The target is Antirepressor protein C-terminal domain-containing protein.

Target sequence: MNRTLDQAAAVLNIGPRKLRARMRELGLLNHAGELISTERGRGRLFVDTRSRWNPAIKSYTHYGVVMATEAGIAWLAEQLSITVTKKDAAA

Starting minibinder: SNIFYILNYIYQYLMANAEEEDEELDQIYRELERIMGLIAAGEFTEEIERRARRLIRRFLRRLRRRA

Co-folded model of the target and the binder:
Amino acid sequence: MNRTLDQAAAVLNIGPRKLRARMRELGLLNHAGELISTERGRGRLFVDTRSRWNPAIKSYTHYGVVMATEAGIAWLAEQLSITVTKKDAAA
Amino acid sequence: SNIFYILNYIYQYLMANAEEEDEELDQIYRELERIMGLIAAGEFTEEIERRARRLIRRFLRRLRRRA
């Protein structure tokens, strides 16, 4: 099941603002919150292209929604856990 | 001045200050994401502009409390 980032944040039990900030730090999102195409992101994160009628210009406008696959959710959980676990390296 | 520049400034502030939990900033973030999503979908109406201006005032009030 593919999920939006807000849905992914809910599954991961993390605030959506914090998830996006962490993804920005990991190099997965640019400063505007858009998905950066990377090898790490293949099969994990993608952009779902959607369209909407824009009456002001009498045309369809296309826009992207960043999505996470099931593998992406698991991978994000691992990335966030690895960051916390690395602070506990004193043993 | 361009309302979009101001919204982008708020977005950058919210991302740079995400490490500490702040309920008001989280609520501002949720509304900002809705507004930006509607703009990206081509729905920049007078109603969306009014919502954006209210959000900007809400953000500035929050910053004054912290300053």

All structures here are predictions, and every change in binding is computed from them rather than measured.

The first mutant makes the replacements E33Y, A41D and E43D in the starting binder, which serves as the baseline. On helix 2, E33 forms a salt bridge with target R20 and A41 rests against target R52 and Y63, while loop residue E43 pairs with that same R52. The modelled interaction gets weaker, and none of the three is kept. The mutant cannot be placed reliably on the target, but losing the R20 salt bridge or putting a charge against Y63 could each be costly.

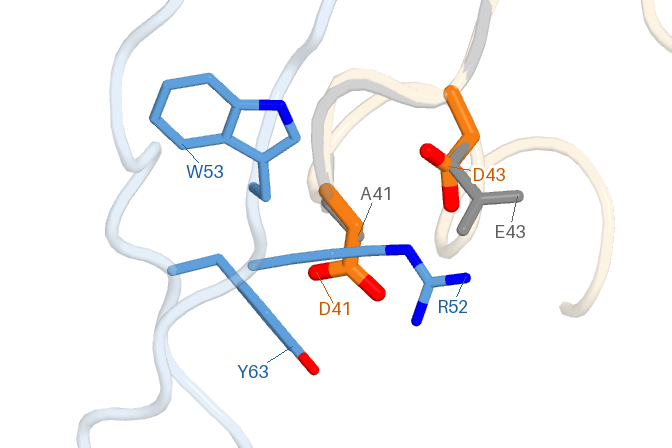
A41D and E43D overlaid on the baseline pose near target R52, W53 and Y63, with old side chains gray, new ones orange and target residues blue. Throughout, dashed lines are the polar contacts of just the one model drawn; the text follows the consensus of the predictions, so the two can differ.

Next comes E43D alone, shortening the acid that lies against target R52 by one methylene. Predicted binding is essentially unchanged, and the baseline stays. Although the pose is uncertain, this suggests that the previous loss involves E33Y, A41D or both.

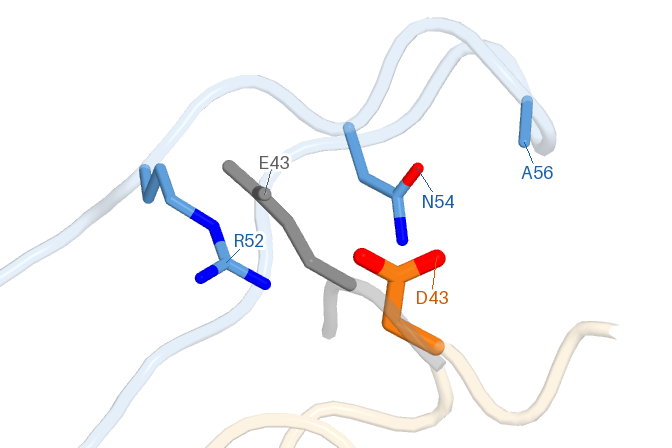
E43D beside target R52, N54 and A56.

M36R replaces a helix 2 methionine that has no consistent contact with the target. It is predicted to stabilize the complex and enters the baseline. The arginine donates a hydrogen bond to the backbone of target A32. The gain probably comes from this link, since a long side chain with a polar tip can engage a backbone carbonyl as methionine cannot.

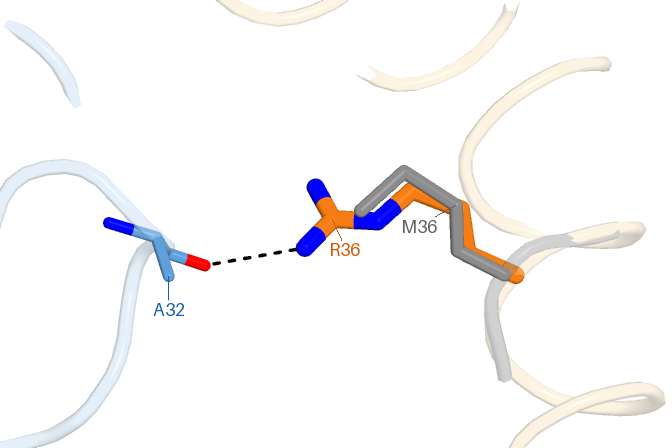
M36R and target A32.

M15Q and E19S come together. M15, on helix 1, nestles among target R17, R20, A21 and R24; E19, in the following loop, pairs with target R22 but also lies near the like charge of target E25. This mutant is expected to be a much weaker binder and is dropped. No dependable pose emerges. Glutamine may be too polar for the methionine's site, and serine gives up a salt bridge.

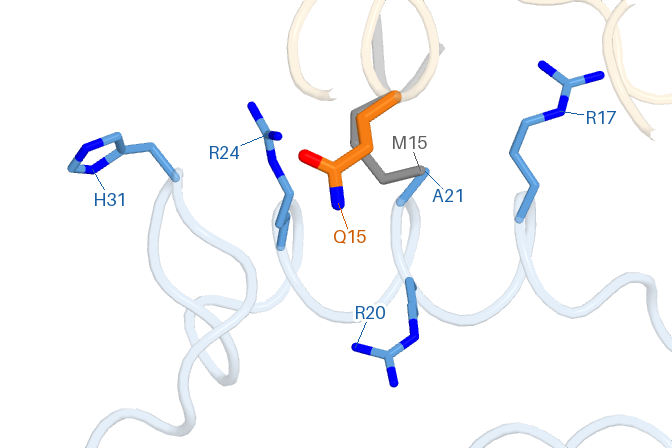
M15Q overlaid on the baseline pose among target R17, R20, A21, R24 and H31.

The next mutant combines M15E, R36M and R66N. M15 lies along the target helix that carries R17 and R24, R36 bonds to the backbone of target A32, and R66 on helix 3 has no lasting partner on the target. The combination is computed to be strongly unfavorable and is discarded. Its contacts are unresolved, but it undoes the helpful M36R and puts a charge where a nonpolar side chain fitted, both plausible costs.

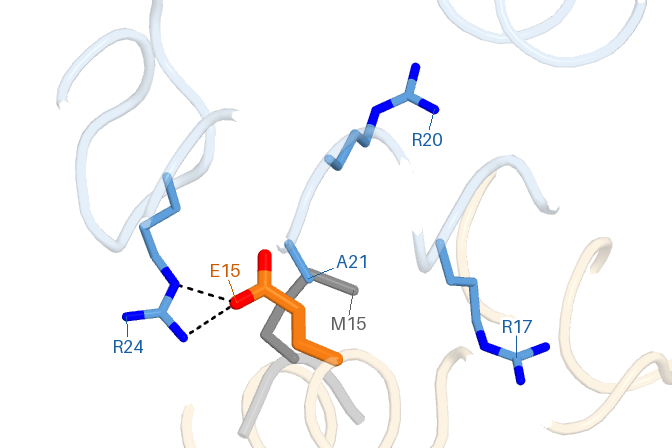
M15E with target R17, R20, A21 and R24.

Y11D, M15D and Y29Q make three large side chains smaller and more polar. Y11 on helix 1 grazes target R20, R24 and the H31 to G33 loop, and M15 covers the neighboring target helix. Y29 on helix 2 leans on target P16, R17 and R20, hydrogen bonding to the last. The modelled interaction gets much weaker, so the baseline holds. With no trustworthy pose, lost packing surface is a reasonable guess, though no single replacement can be blamed.

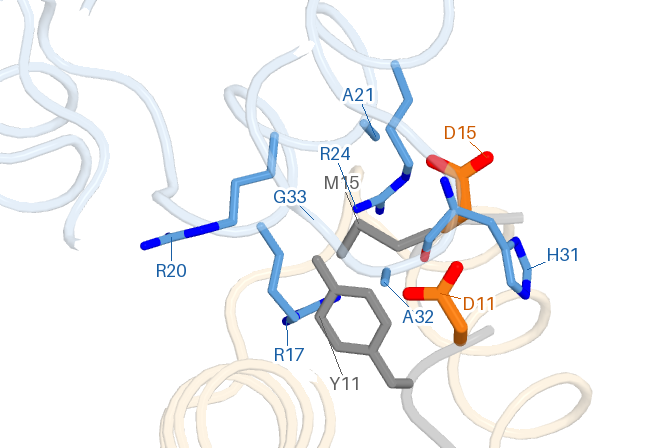
M15D and Y11D near target R17, R20, R24, H31 and A32.

M15E now appears by itself, changing only the methionine seated against target R17, R20, A21 and R24. It is predicted to destabilize the complex greatly and is not kept. An acid might seem suited to so many arginines, yet the mutant finds no well-defined position. The likely lesson is that this site offers the alanine and the hydrocarbon stems of the arginines, which suit a nonpolar partner. That reading also fits the mutants carrying glutamine or aspartate here.

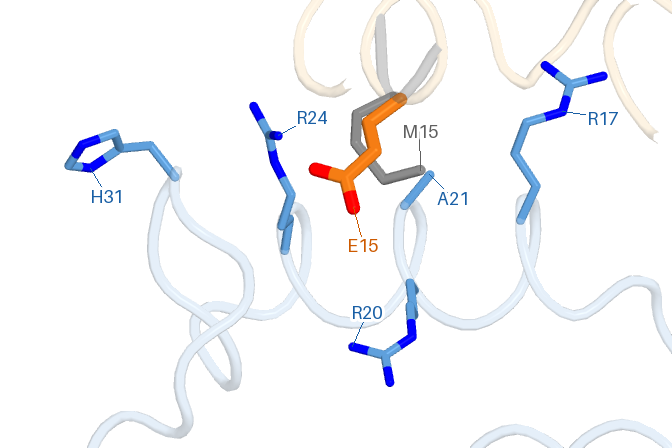
M15E overlaid on the baseline pose, with target R17, R20, A21, R24 and H31.

A18D, E20Q and D26E all surround target R17. In the binder's first loop, A18 sits against that arginine and E20 brushes it, while D26 on helix 2 forms a salt bridge with it. A much weaker binder is expected, and the baseline is retained. The new geometry is uncertain. Aspartate may crowd the space that alanine fills, or the longer acid at 26 may misalign the salt bridge.

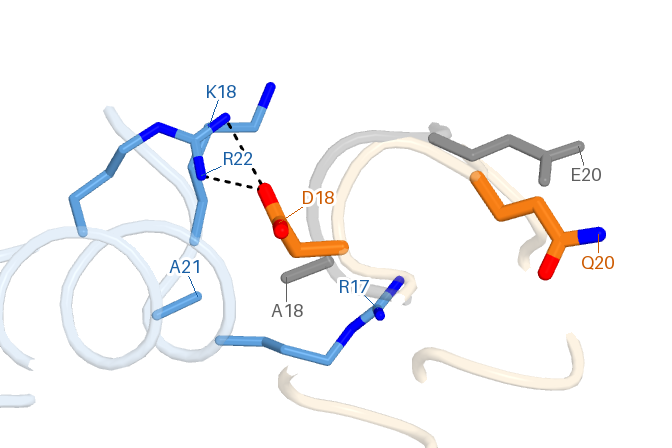
A18D and E20Q near target R17, K18, A21 and R22.

Y29Q, A41H and E43W span two patches. Y29 contacts target P16, R17 and R20, whereas A41 and E43 both touch target R52, the latter through a salt bridge. The set is computed to be highly unfavorable and is left behind. No reliable placement is available, but plausible causes include losing the tyrosine ring, removing the acid and crowding R52 with bulky rings.

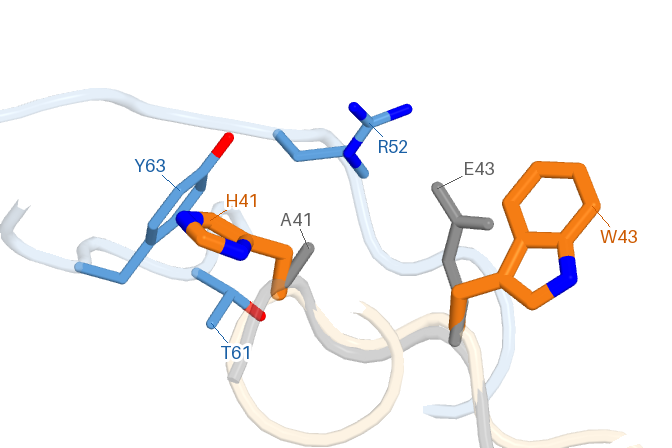
A41H and E43W overlaid on the baseline pose beside target R52, T61 and Y63.

E21D and L38I are both conservative replacements. Loop residue E21 forms a salt bridge with target K18, and L38 on helix 2 makes no persistent target contact. The modelled interaction gets stronger, and both join the baseline. D21 keeps the K18 salt bridge and I38 still lacks a regular partner, so the contacts do not explain the gain.

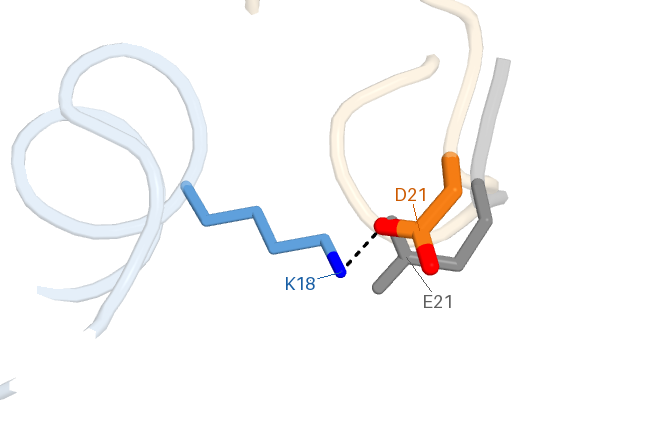
E21D and target K18.

The following mutant carries N17S, E43D and T45D. At the end of helix 1, N17 hydrogen bonds through its backbone to target R17. In the second loop, E43 pairs with target R52, while T45 has no stable contact. Together the replacements are predicted to stabilize the complex, and all are carried forward. S17 keeps the backbone bond and adds a side-chain hydrogen bond to target R17, D43 retains its salt bridge, and D45 has no settled partner in this model. The serine's bond or the extra negative charge near R52 may help, though neither is tested alone.

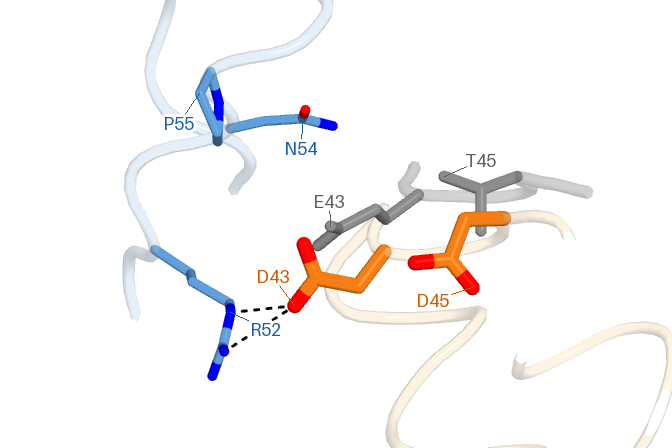
E43D and T45D near target R52, N54 and P55.

R30I puts a branched, nonpolar side chain on helix 2 in place of an arginine with no sustained target contact. The replacement is computed to be favorable and becomes part of the baseline. I30 settles against target D6 and P16, probably covering surface that the flexible arginine leaves exposed. Other contacts shift too: binder Y11 bonds to the backbone of target H31, E19 pairs with target R22, and D26 meets target P16. Meanwhile, binder Q12 loses its hydrogen bonds to target R24 and H31, and M15 comes away from target R20.

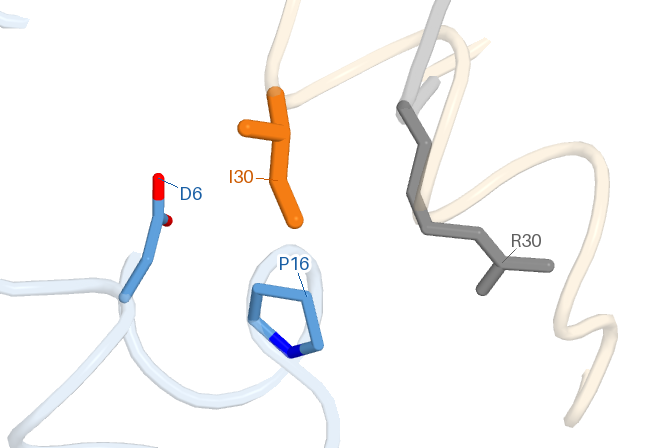
R30I with target D6 and P16.

I30R, G37W and I48Q are made together. I30 contacts target D6 and P16, G37 on helix 2 just reaches target Y63, and I48 on helix 3 rests on target R52. The modelled interaction becomes far weaker, and the mutant is set aside. R30 only skims P16, and neither W37 nor Q48 holds a target contact. Binder I38, which lies against target R52 and Y63 in the current baseline, loses both, and helix 1 rearranges its contacts. Poorer nonpolar packing at both patches is the likely cost.

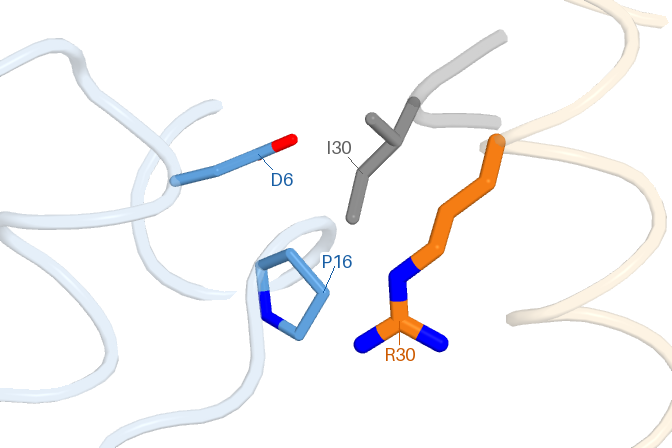
I30R with target D6 and P16.

Another mutant combines I30L, D43E and D45L. I30 sits on target D6 and P16. In the current baseline, D43 forms a salt bridge with target R52 and hydrogen bonds to target N54 and T61, while D45 pairs with R52 and touches N54. The replacements are predicted to destabilize the complex severely and are not adopted. L30 keeps the isoleucine's partners, but E43 retains only the salt bridge, L45 disengages, and binder I38 again loses target R52 and Y63. This points toward the loop, where short acids seem to fit a polar network, although a cost from leucine at 30 cannot be excluded.

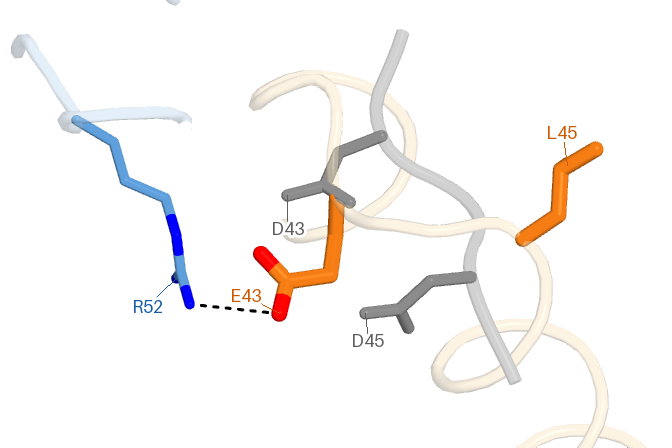
D43E and D45L beside target R52, with the baseline binder overlaid on the mutant's pose.

Q12N, G37A and L60M alter one position on each helix. Q12 and L60 have no consistent target contact in the baseline, and G37 lightly touches target Y63. The mutant is expected to be a stronger binder and becomes the baseline. N12 grazes target H31, A37 grazes target Y63 and G64, and M60 gains no partner. Such light contacts explain little; alanine may fill a small gap or steady helix 2, but its effect is not isolated.

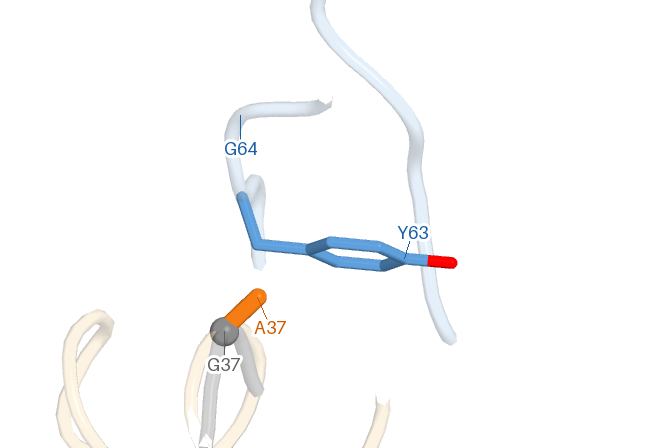
G37A near target Y63 and G64.

A18E, I30R and D43E make up the next mutant. In the first loop, A18 rests on target R17; I30 lies on target D6 and P16, and D43 links target R52, N54 and T61. The modelled interaction gets much weaker, and the baseline stays. No clear pose emerges; the mutant plausibly gives up the isoleucine's packing and the aspartate's hydrogen bonds while crowding target R17.

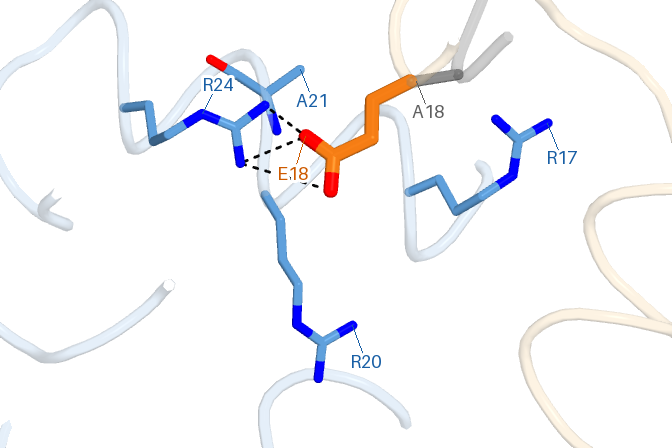
A18E near target R17, R20, A21 and R24.

Y29R and E33S change adjacent turns of helix 2. Y29 lies against target R17 and R20 and hydrogen bonds to R20, which E33 now only brushes. The pair is computed to be very unfavorable, leaving the baseline in place. The pose is uncertain, but exchanging an aromatic ring for a positive charge beside these arginines probably costs packing and adds repulsion, which removing the nearby acid could worsen.

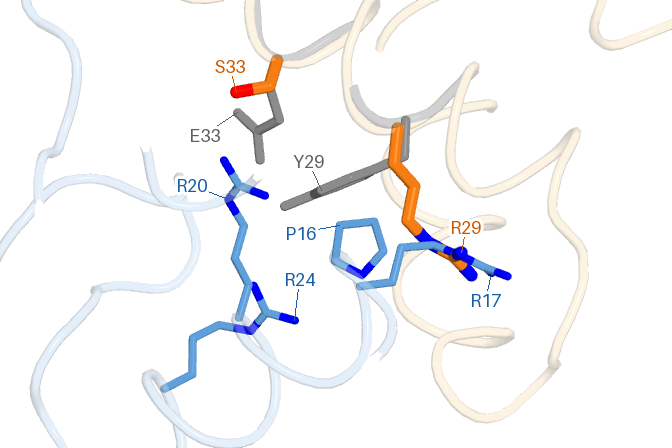
Y29R and E33S overlaid on the baseline pose near target P16, R17, R20 and R24.

The best design carries Q12N, N17S, E21D, R30I, M36R, G37A, L38I, E43D, T45D and L60M. Its interface is predicted with confidence, and it is expected to be a much stronger binder than the start.

Final sequence: SNIFYILNYIYNYLMASAEEDDEELDQIYIELERIRAIIAAGDFDEEIERRARRLIRRFMRRLRRRA

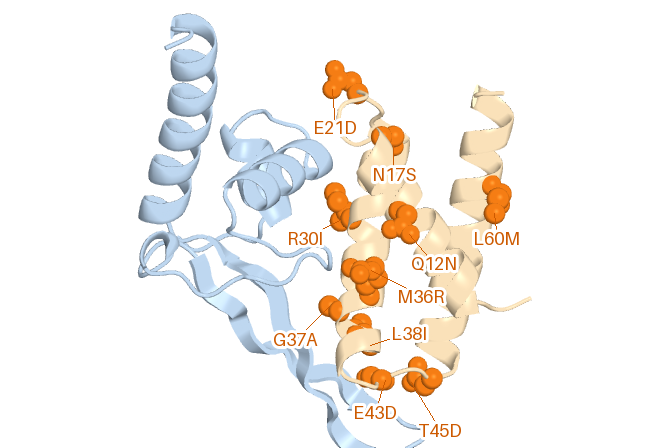
The final complex, with the target pale blue, the binder pale orange and side chains that differ from the start as orange spheres.

The predictions favor a binder that meets this target's basic surface with both nonpolar packing and well-placed acids. Along the target helix from P16 to R24, they favor binder methionine at 15, tyrosine at 29 and isoleucine at 30, with small residues at 17 and 18 and acids at 19, 21 and 26 to pair with target R22, K18 and R17. Binder Y11 and R36 hydrogen bond to the backbone of target H31 and A32. Around target R52, the favored arrangement has short acids at 43 and 45, glutamate at 47, and nonpolar side chains at 38, 41 and 48. The predictions argue most directly against an acid at 15. Combined mutants also caution against acids at 18, losing the ring at 29, bulky residues at 37 or 41, and disturbing the aspartates at 43 and 45.